The starting design is an antibody Fv set against a bacterial BolA family transcriptional regulator, lying mainly across a helical stretch of the target and the loops beside it. Every structure and outcome here comes from computer prediction, and none has been measured at the bench.

Target: MSLENKIIQQLQQFSPIHLRVDNESDMHAGPPNRETHFRVEMVAEAFQGLSRVGRHQLIYGLFGDDFQAGLHALSLHLYAPDEWQGHAPQSPQCAGNH

Starting design: VH: QVQLQQSGPGLVKPSGTLSLTCAVSGAPMEPHYLWSWVRQSPGRGLEWIGGIFVDGVTEYSPSLKSRVTMSVDQPKNQFSLHLTSVTAADTAVYYCARAFFGLGYWGQGTLVTVSS VL: DIQLTQSPSSLSVSVGDRVTITCRASQAINNNLAWYQQKPGKAPKLLLYAASTLQSGVPSRFSGSGSGTDFTLTISSLQPEDFATYYCQHYLNSWFFGGGTKVEIK

Predicted starting complex, target first:
Amino acid sequence: MSLENKIIQQLQQFSPIHLRVDNESDMHAGPPNRETHFRVEMVAEAFQGLSRVGRHQLIYGLFGDDFQAGLHALSLHLYAPDEWQGHAPQSPQCAGNH
Amino acid sequence: QVQLQQSGPGLVKPSGTLSLTCAVSGAPMEPHYLWSWVRQSPGRGLEWIGGIFVDGVTEYSPSLKSRVTMSVDQPKNQFSLHLTSVTAADTAVYYCARAFFGLGYWGQGTLVTVSS
Amino acid sequence: DIQLTQSPSSLSVSVGDRVTITCRASQAINNNLAWYQQKPGKAPKLLLYAASTLQSGVPSRFSGSGSGTDFTLTISSLQPEDFATYYCQHYLNSWFFGGGTKVEIK
């Protein structure tokens, strides 16, 4: 099972209202088909009442072994349902330039 | 390997601003790390001041929140602390640190003395 | 805010002793607790995170236990290099340290 699919599977335990997982490894130096850098955008009830640090720790706690086994970065964009407007302002829709 | 190197003045006048910079070498600043500042005064132990993610999201200690700001300069691979309106109670050794499942990497420490 | 109470504040012990340090949180923090060692003039060193997970490079004589509110750091057989001050710290929603436990030579 790919690390991408493992991340998606693990995050389903929160029954997210929205979940997007992007492999960003190709934006960094190294061999092709890497699974070293991911971005997560997620909306879940579990985030209600947690600070941004608390939300990060809740999610990062799932992947401690993966960080030791080659996961280099996991970028988190985590929202409670009352903060979500149907899409995140910083999602890949900006200007279309890269 | 990853190293954190601090710079900034060790002497600050009362009511002035304490300003410190932490330079990160050996790896770029990745988005999952909380880039933190911690201080320690003689006799009162360790106090987490706050932290910043590279996207600009911050958390500050409630007791210092009104006087503290932090920033990241990703092109320079650095992050900074500013503490305003300092008094003698702010005299301490200041550390930068990288947090991921705890504070795993620490700068060398900078003694900052608040004195006339 | 979640307060951490560390006890004892100091210990007088000998090489080879089993050392136990406790940390109590005022509210449940799951396993979001770290332990640090600090020697005079040095930055703290992370020993354990997630209450019981040993940081890479830390000797196995260090162990942690607990969840919820009551946590323990154990040094199974104290070595000369283990005389230091030990701090607990939680990282659930806040970022407070315990008051420290100084482990001194008897």

Numbering runs sequentially along each chain. Binder residues carry a VH or VL label, and unlabelled residues belong to the target.

VH Leu34, Phe53 and Glu59 gather around the target's Val53, with VH Phe53 also reaching His56 and VH Val57 resting on Arg52. Further along, VH His32 and Phe100 both lie against Tyr60 and Phe67, while VH Phe101 covers Tyr60, Gly61 and Gly64. VH His32 also hydrogen-bonds to the backbone of His72. VL Asn93 meets Leu50 and bonds to the backbone of Ser51. Each new design is compared with the template, meaning the best design so far.

The first design makes the substitution VH L34F, in CDR-H1, where the leucine sits against Val53. It comes out behind in the prediction. The phenylalanine still touches Val53, but the pose shifts, bringing VH Phe53 onto Arg52 and VH Glu59 onto Ser51. The ring may be too bulky to fit without moving its neighbors.

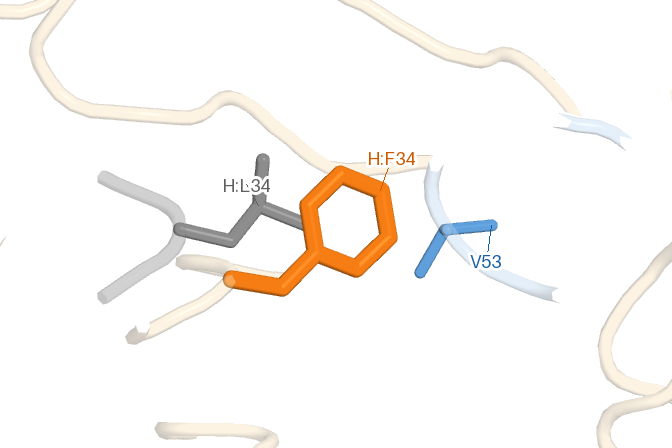
VH L34F beside target Val53, with the old side chain in gray, the new one in orange and the target in blue. Only one of the repeated predictions is pictured each time, with dashes for its possible hydrogen bonds; the discussion ignores those that don't recur across predictions.

Next come VH E30D, VH L34K and VL Y49Q together. VH Glu30 grazes His72, VH Leu34 contacts Val53, and the framework residue VL Tyr49 just reaches Gln68. The calculation strongly disfavors the combination and finds no reliable pose. A charged lysine against nonpolar Val53 is a plausible culprit, though it is not tested alone.

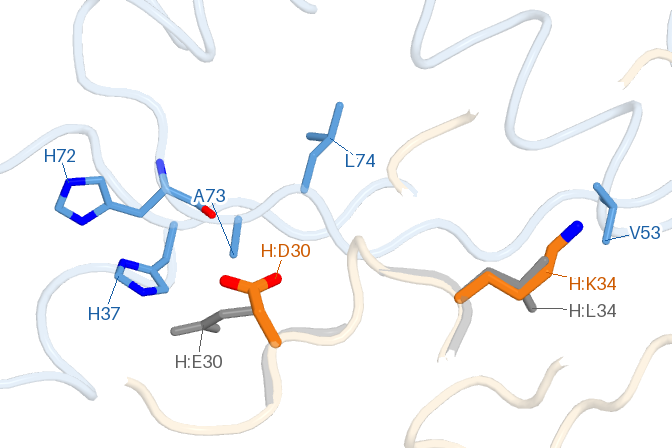
VH E30D and L34K, laid onto the earlier pose, near target Val53, His72 and Ala73.

VH P31L replaces a CDR-H1 proline that only brushes Tyr60 and Ala73. This design ranks better and becomes the template. The leucine settles against Ala73 and Ser75 on a target strand, probably because its longer side chain spans a gap that proline leaves open. Elsewhere, VH Val57 gains Val53, VH Phe100 gains Gly64, and the backbone of VL Tyr91 bonds to Gln57.

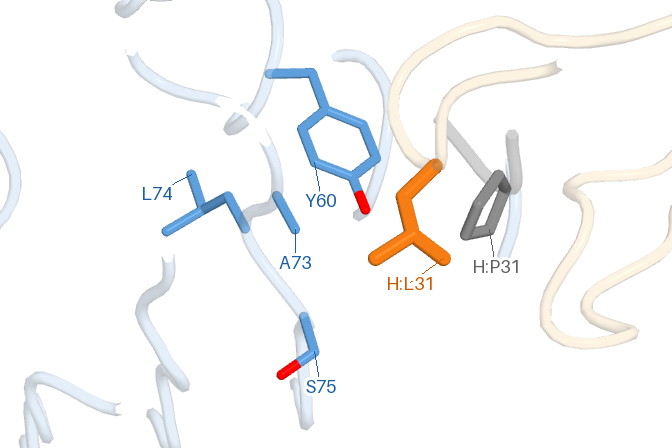
VH P31L with target Tyr60, Ala73, Leu74 and Ser75.

In CDR-L3, VL N93D turns the asparagine lying against Leu50 into an aspartate. The result ranks far worse, and the model cannot place the antibody with confidence. The shape hardly changes, so the new charge or the lost hydrogen-bond donor may be costly in this template, but there are no contacts to check.

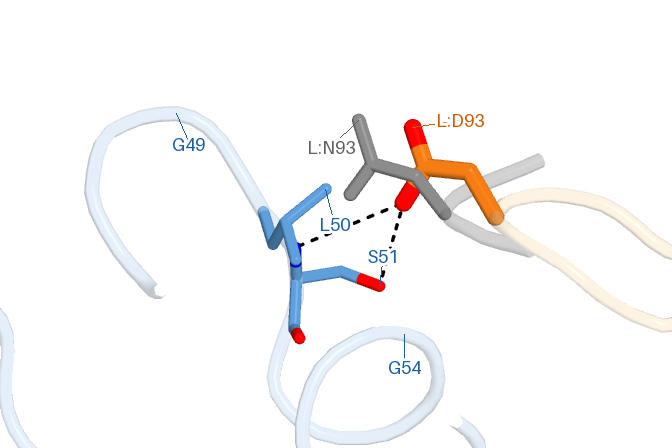
VL N93D beside target Gly49, Leu50, Ser51 and Gly54.

The same VL N93D is then combined with VH L31S and H32F. In the template, VL Asn93 touches Leu50, VH Leu31 touches Ala73 and Ser75, and VH His32 touches Tyr60 and Phe67. The design is disfavored by the calculation. VH Ser31 only skims the target, VH Phe32 keeps the histidine's aromatic partners, and VL Asp93 bonds to Ser51 through its own backbone. VH Val57 also leaves Val53. Weaker packing against the strand may contribute, although the three effects cannot be separated.

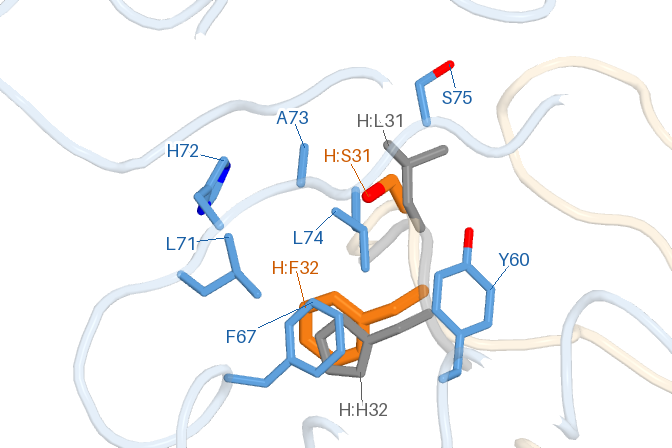
VH L31S and H32F with target Tyr60, Phe67, His72, Ala73 and Ser75.

VH F101H changes a CDR-H3 phenylalanine that now rests on Gly61. It comes out far ahead in the prediction and is carried forward. The histidine keeps that contact and adds a hydrogen bond to the Gly61 backbone. Glycine leaves the main chain exposed, which likely suits a flat ring that can also make polar contacts. VH Phe100 now reaches Gly61 too, and VL Asn93 picks up a bond to the backbone of Gly49.

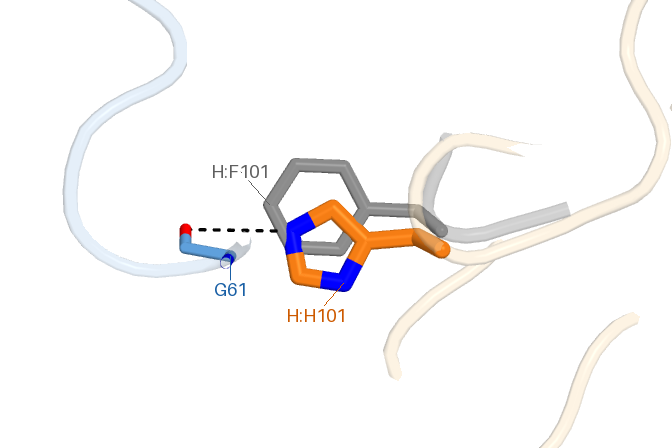
VH F101H next to target Gly61.

VH H32F is now tried alone, replacing the histidine against Tyr60 and Phe67. It ranks far worse. The phenylalanine touches the same residues, and contacts even appear between VH Leu31 and Tyr60 and between VL Leu92 and Leu50. The contacts do not explain this result, though histidine's smaller size or polarity may matter.

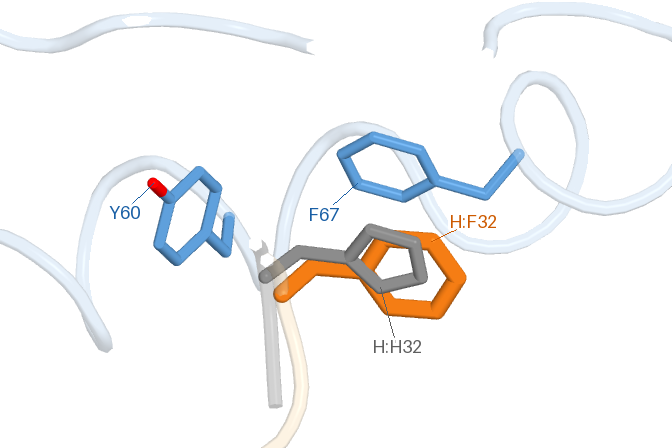
VH H32F with target Tyr60 and Phe67.

Three CDR-H1 substitutions follow: VH P28S, L31P and L34F. VH Pro28 has no lasting contact, VH Leu31 meets Ala73 and Ser75, and VH Leu34 meets Val53 and Gln57. The prediction puts this design far behind. VH Ser28 stays off the target, the restored VH Pro31 makes only glancing contacts, and VH Phe34 keeps Val53 but loses Gln57. This agrees with the earlier single substitutions, which favored leucine at both VH positions 31 and 34.

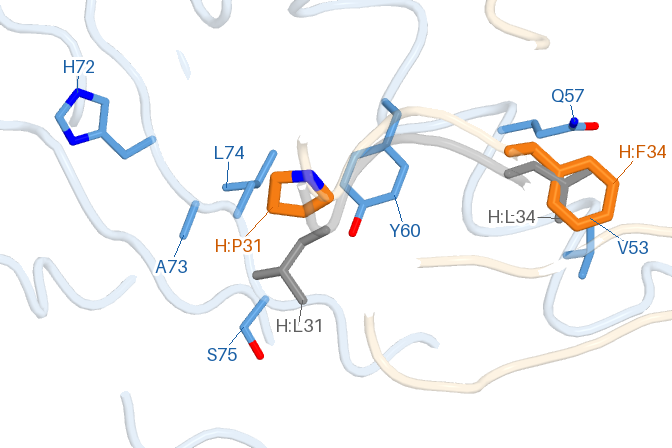
VH L31P and L34F near target Val53, Gln57, Ala73 and Ser75.

Another design combines VH V57G, VH F100L and VL N93L. VH Val57 touches Arg52, Val53 and His56, and VH Phe100 spans Tyr60, Gly61, Gly64 and Phe67. VL Asn93 lies against Leu50 and bonds to Gly49 and Ser51. The calculation strongly disfavors the change. VH Gly57 scarcely reaches the target, VH Leu100 keeps only Tyr60, and VL Leu93 holds Leu50 without the hydrogen bonds. VH Leu31 also loses Ala73. A new salt bridge from VH Asp55 to Arg52 apparently cannot offset such scattered losses.

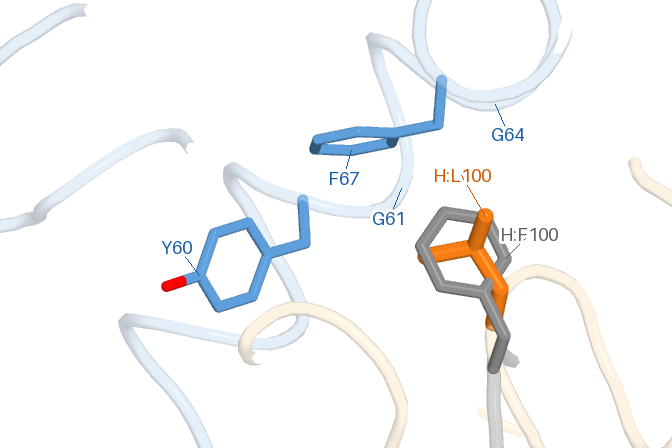
VH F100L with target Tyr60, Gly61, Gly64 and Phe67.

VH F100Q alters only the ring that spans Tyr60, Gly61, Gly64 and Phe67. This design ranks far worse than the template. The glutamine merely brushes Gln57 and Gly64. The two glycines leave a shallow surface beside the target's aromatics, which a broad ring probably covers much better than a flexible polar chain.

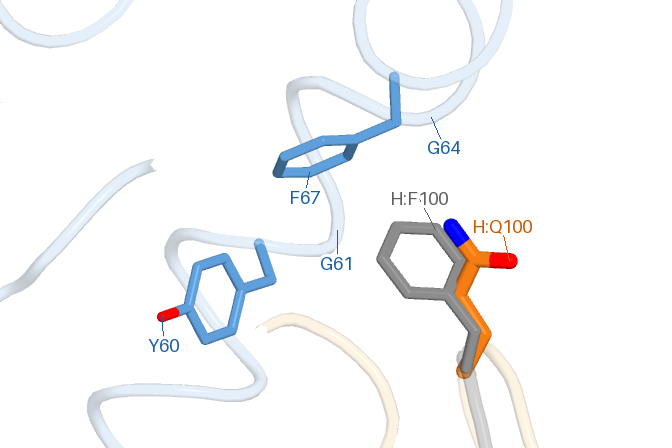
VH F100Q with target Tyr60, Gly61, Gly64 and Phe67.

VH D55E and V57Q, both in CDR-H2, arrive with VL N93F. VH Asp55 hydrogen-bonds to His56, VH Val57 sits among Arg52, Val53 and His56, and VL Asn93 engages the loop from Gly49 to Ser51. The design comes out far behind, with no dependable pose. All three replacements are larger, so crowding is one possible cause.

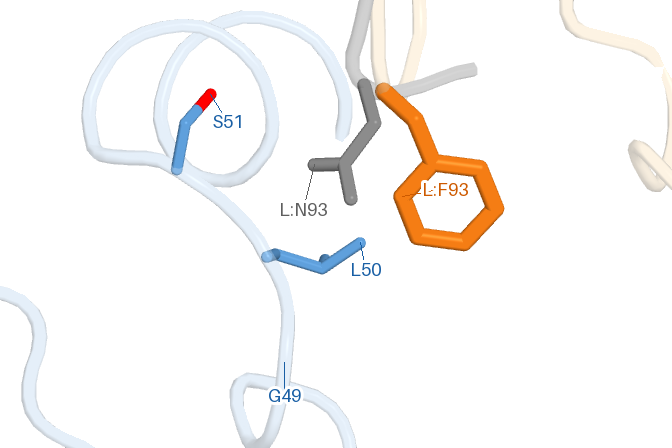
VL N93F beside target Gly49, Leu50 and Ser51.

VH E59F replaces a CDR-H2 glutamate that bonds to Ser51 and leans on Val53. It is heavily disfavored by the calculation. The ring does find Arg52, Val53 and His56, but the pose moves, VH Val57 loses Arg52 and Val53, and VH Leu31 loses Ala73. The phenylalanine seems to win its contacts by displacing others, while giving up a hydrogen bond.

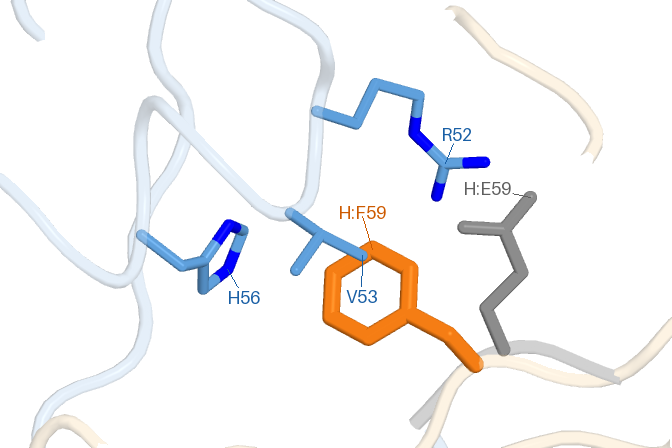
VH E59F with target Arg52, Val53 and His56, the old binder laid onto the new pose.

VH A99G, VL N93D and VL W95T are tried together. VH Ala99 has no persistent contact, VL Asn93 engages Gly49, Leu50 and Ser51, and VL Trp95 lies against Gln57. The design comes out ahead in the prediction, and all three substitutions enter the template. VL Asp93 touches Leu50 and Gly54 and bonds to both the backbone and side chain of Ser51. Neither VH Gly99 nor VL Thr95 holds steadily to the target.

Aspartate is well suited to accepting hydrogen bonds near the start of a helix, yet the same substitution ranked far worse alone in an earlier template. The smaller residues, or VH His101, may let it sit differently here. No single substitution can take the credit.

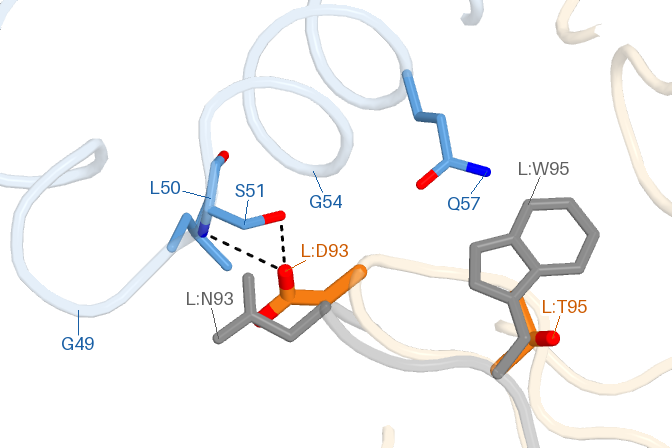
VL N93D and W95T with target Leu50, Ser51, Gly54 and Gln57.

The next design carries VH E30S, VH F100I and VL L92R. VH Glu30 grazes His72, VH Phe100 covers its patch from Tyr60 to Phe67, and VL Leu92 rests on Gln57. It ranks far worse. VH Ser30 loses touch with the target, VH Ile100 retains only Tyr60, and VL Arg92 just skims Leu50 and Gly54. VL Asp93 also trades its bonds to Ser51 for one through its own backbone. Losing the ring at VH position 100 is again a likely contributor.

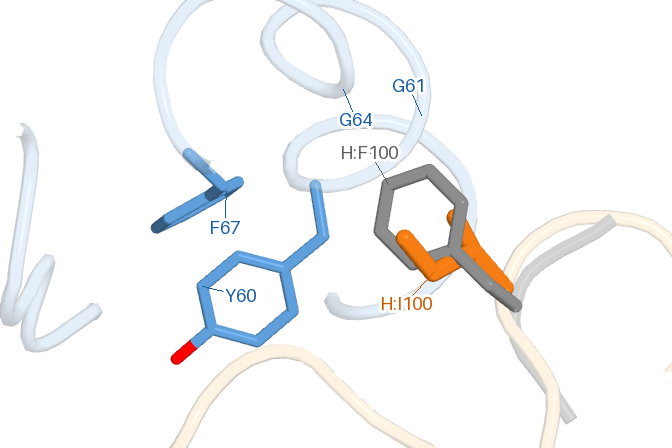
VH F100I with target Tyr60, Gly61, Gly64 and Phe67.

VH Y33W, L34V and F53G change residues in CDR-H1 and CDR-H2. VH Tyr33 lightly touches Gln68, VH Leu34 contacts Val53, and VH Phe53 stretches across Val53, His56, Gln57 and Tyr60. The prediction leaves this design far behind and settles on no trustworthy pose. Removing the central ring while shortening the leucine probably hollows out the interface, though neither change is isolated.

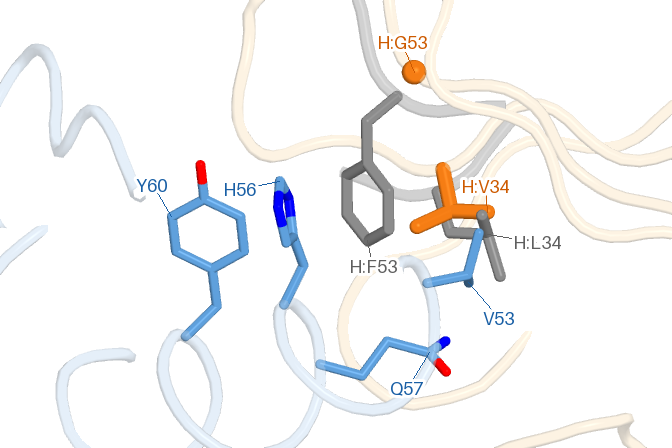
VH F53G and L34V with target Val53, His56, Gln57 and Tyr60.

VH H32F returns on the current template, where the histidine still meets Tyr60 and Phe67. The calculation strongly disfavors it. The ring keeps both partners, but VH Leu31 loses Ala73 and VH Asp55 loses its bond to His56. These side effects differ from last time, so the preference for histidine is clearer than its cause.

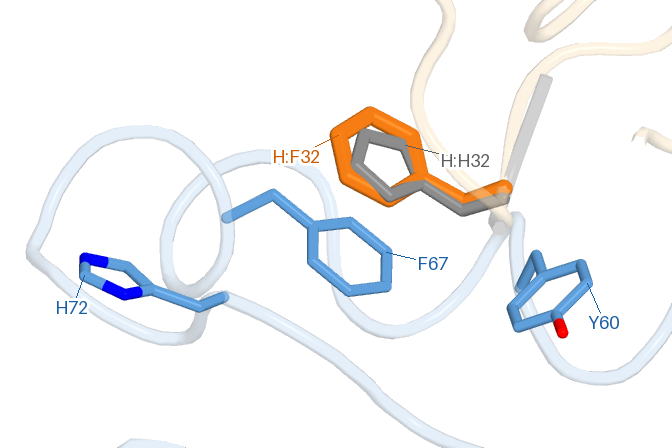
VH H32F with target Tyr60, Phe67 and His72.

VH E30G and L31D are paired with VL S94P. VH Glu30 brushes His72, VH Leu31 touches Ala73 and Ser75, and VL Ser94 has no regular partner. The design ranks about level, and the template stays. VH Asp31 contacts Tyr60 and Ala73 and bonds to the backbone of Leu74, while VH Gly30 and VL Pro94 make no steady contact. VH Phe100 loses Phe67, and VL Asp93 gains Val53 but gives up Leu50 and its bond to the Ser51 backbone. Gains and losses may cancel, suggesting that the strand can accept a polar partner too.

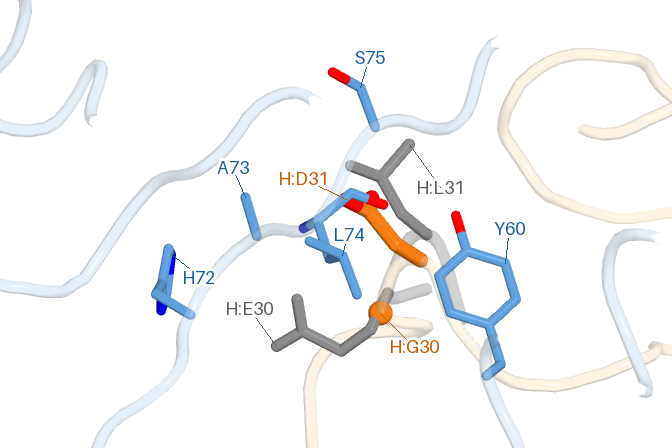
VH L31D and E30G with target Tyr60, His72, Ala73, Leu74 and Ser75.

VH F100Y adds a hydroxyl to the ring covering Tyr60, Gly61, Gly64 and Phe67. The prediction is essentially unchanged, so the template keeps phenylalanine. Tyrosine preserves those contacts and adds hydrogen bonds to the backbones of Tyr60 and Gly64. The ring appears to be what counts, with the new bonds perhaps only repaying the cost of taking the hydroxyl out of water.

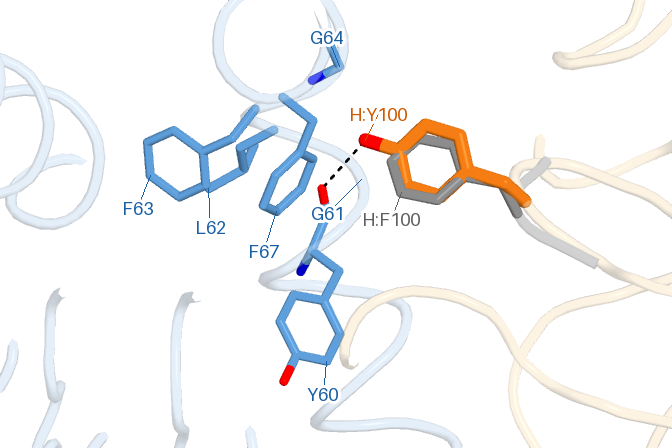
VH F100Y with target Tyr60, Gly61, Gly64 and Phe67.

The best design overall carries VH P31L, A99G and F101H with VL N93D and W95T. It ranks far better than the start, and its interface is predicted with confidence.

Final design: VH: QVQLQQSGPGLVKPSGTLSLTCAVSGAPMELHYLWSWVRQSPGRGLEWIGGIFVDGVTEYSPSLKSRVTMSVDQPKNQFSLHLTSVTAADTAVYYCARGFHGLGYWGQGTLVTVSS VL: DIQLTQSPSSLSVSVGDRVTITCRASQAINNNLAWYQQKPGKAPKLLLYAASTLQSGVPSRFSGSGSGTDFTLTISSLQPEDFATYYCQHYLDSTFFGGGTKVEIK

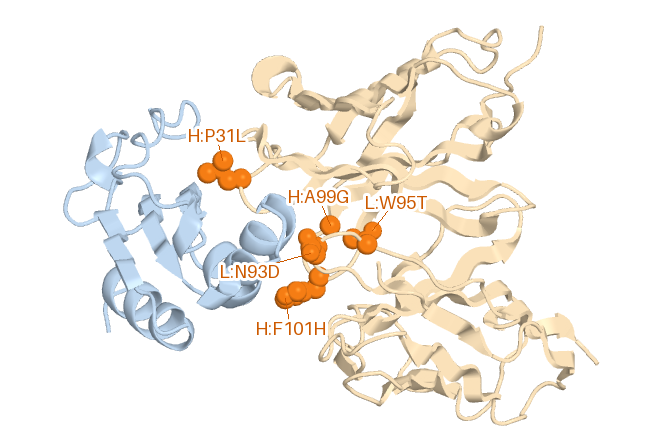
The final complex, with the target in pale blue, the binder in pale orange and the side chains that differ from the start as orange spheres.

On this target, the predictions favor an aromatic ring at VH position 100, either phenylalanine or tyrosine, spread over Tyr60, Gly61, Gly64 and Phe67. They favor histidine over phenylalanine at VH position 101, where it bonds to the Gly61 backbone, and at VH position 32, against Tyr60 and Phe67. VH position 31 does best when it reaches the strand around Ala73, as leucine does and as aspartate can in one combination.

Around Val53 and His56, the favored designs keep nonpolar VH Leu34, Phe53 and Val57, flanked by acidic VH Asp55 and Glu59, although several of these were changed only in groups. VL Tyr91 and Leu92 attend to Gln57. At VL position 93, the predictions favor a small hydrogen-bonding side chain facing Ser51, with the choice of asparagine or aspartate depending on the rest of the binder.

The changes to avoid, by these calculations, are losing the ring at VH position 100, shrinking the central side chains, and putting phenylalanine at VH positions 32, 34 or 59. Extra nonpolar bulk can add contacts here and still leave a design ranked worse.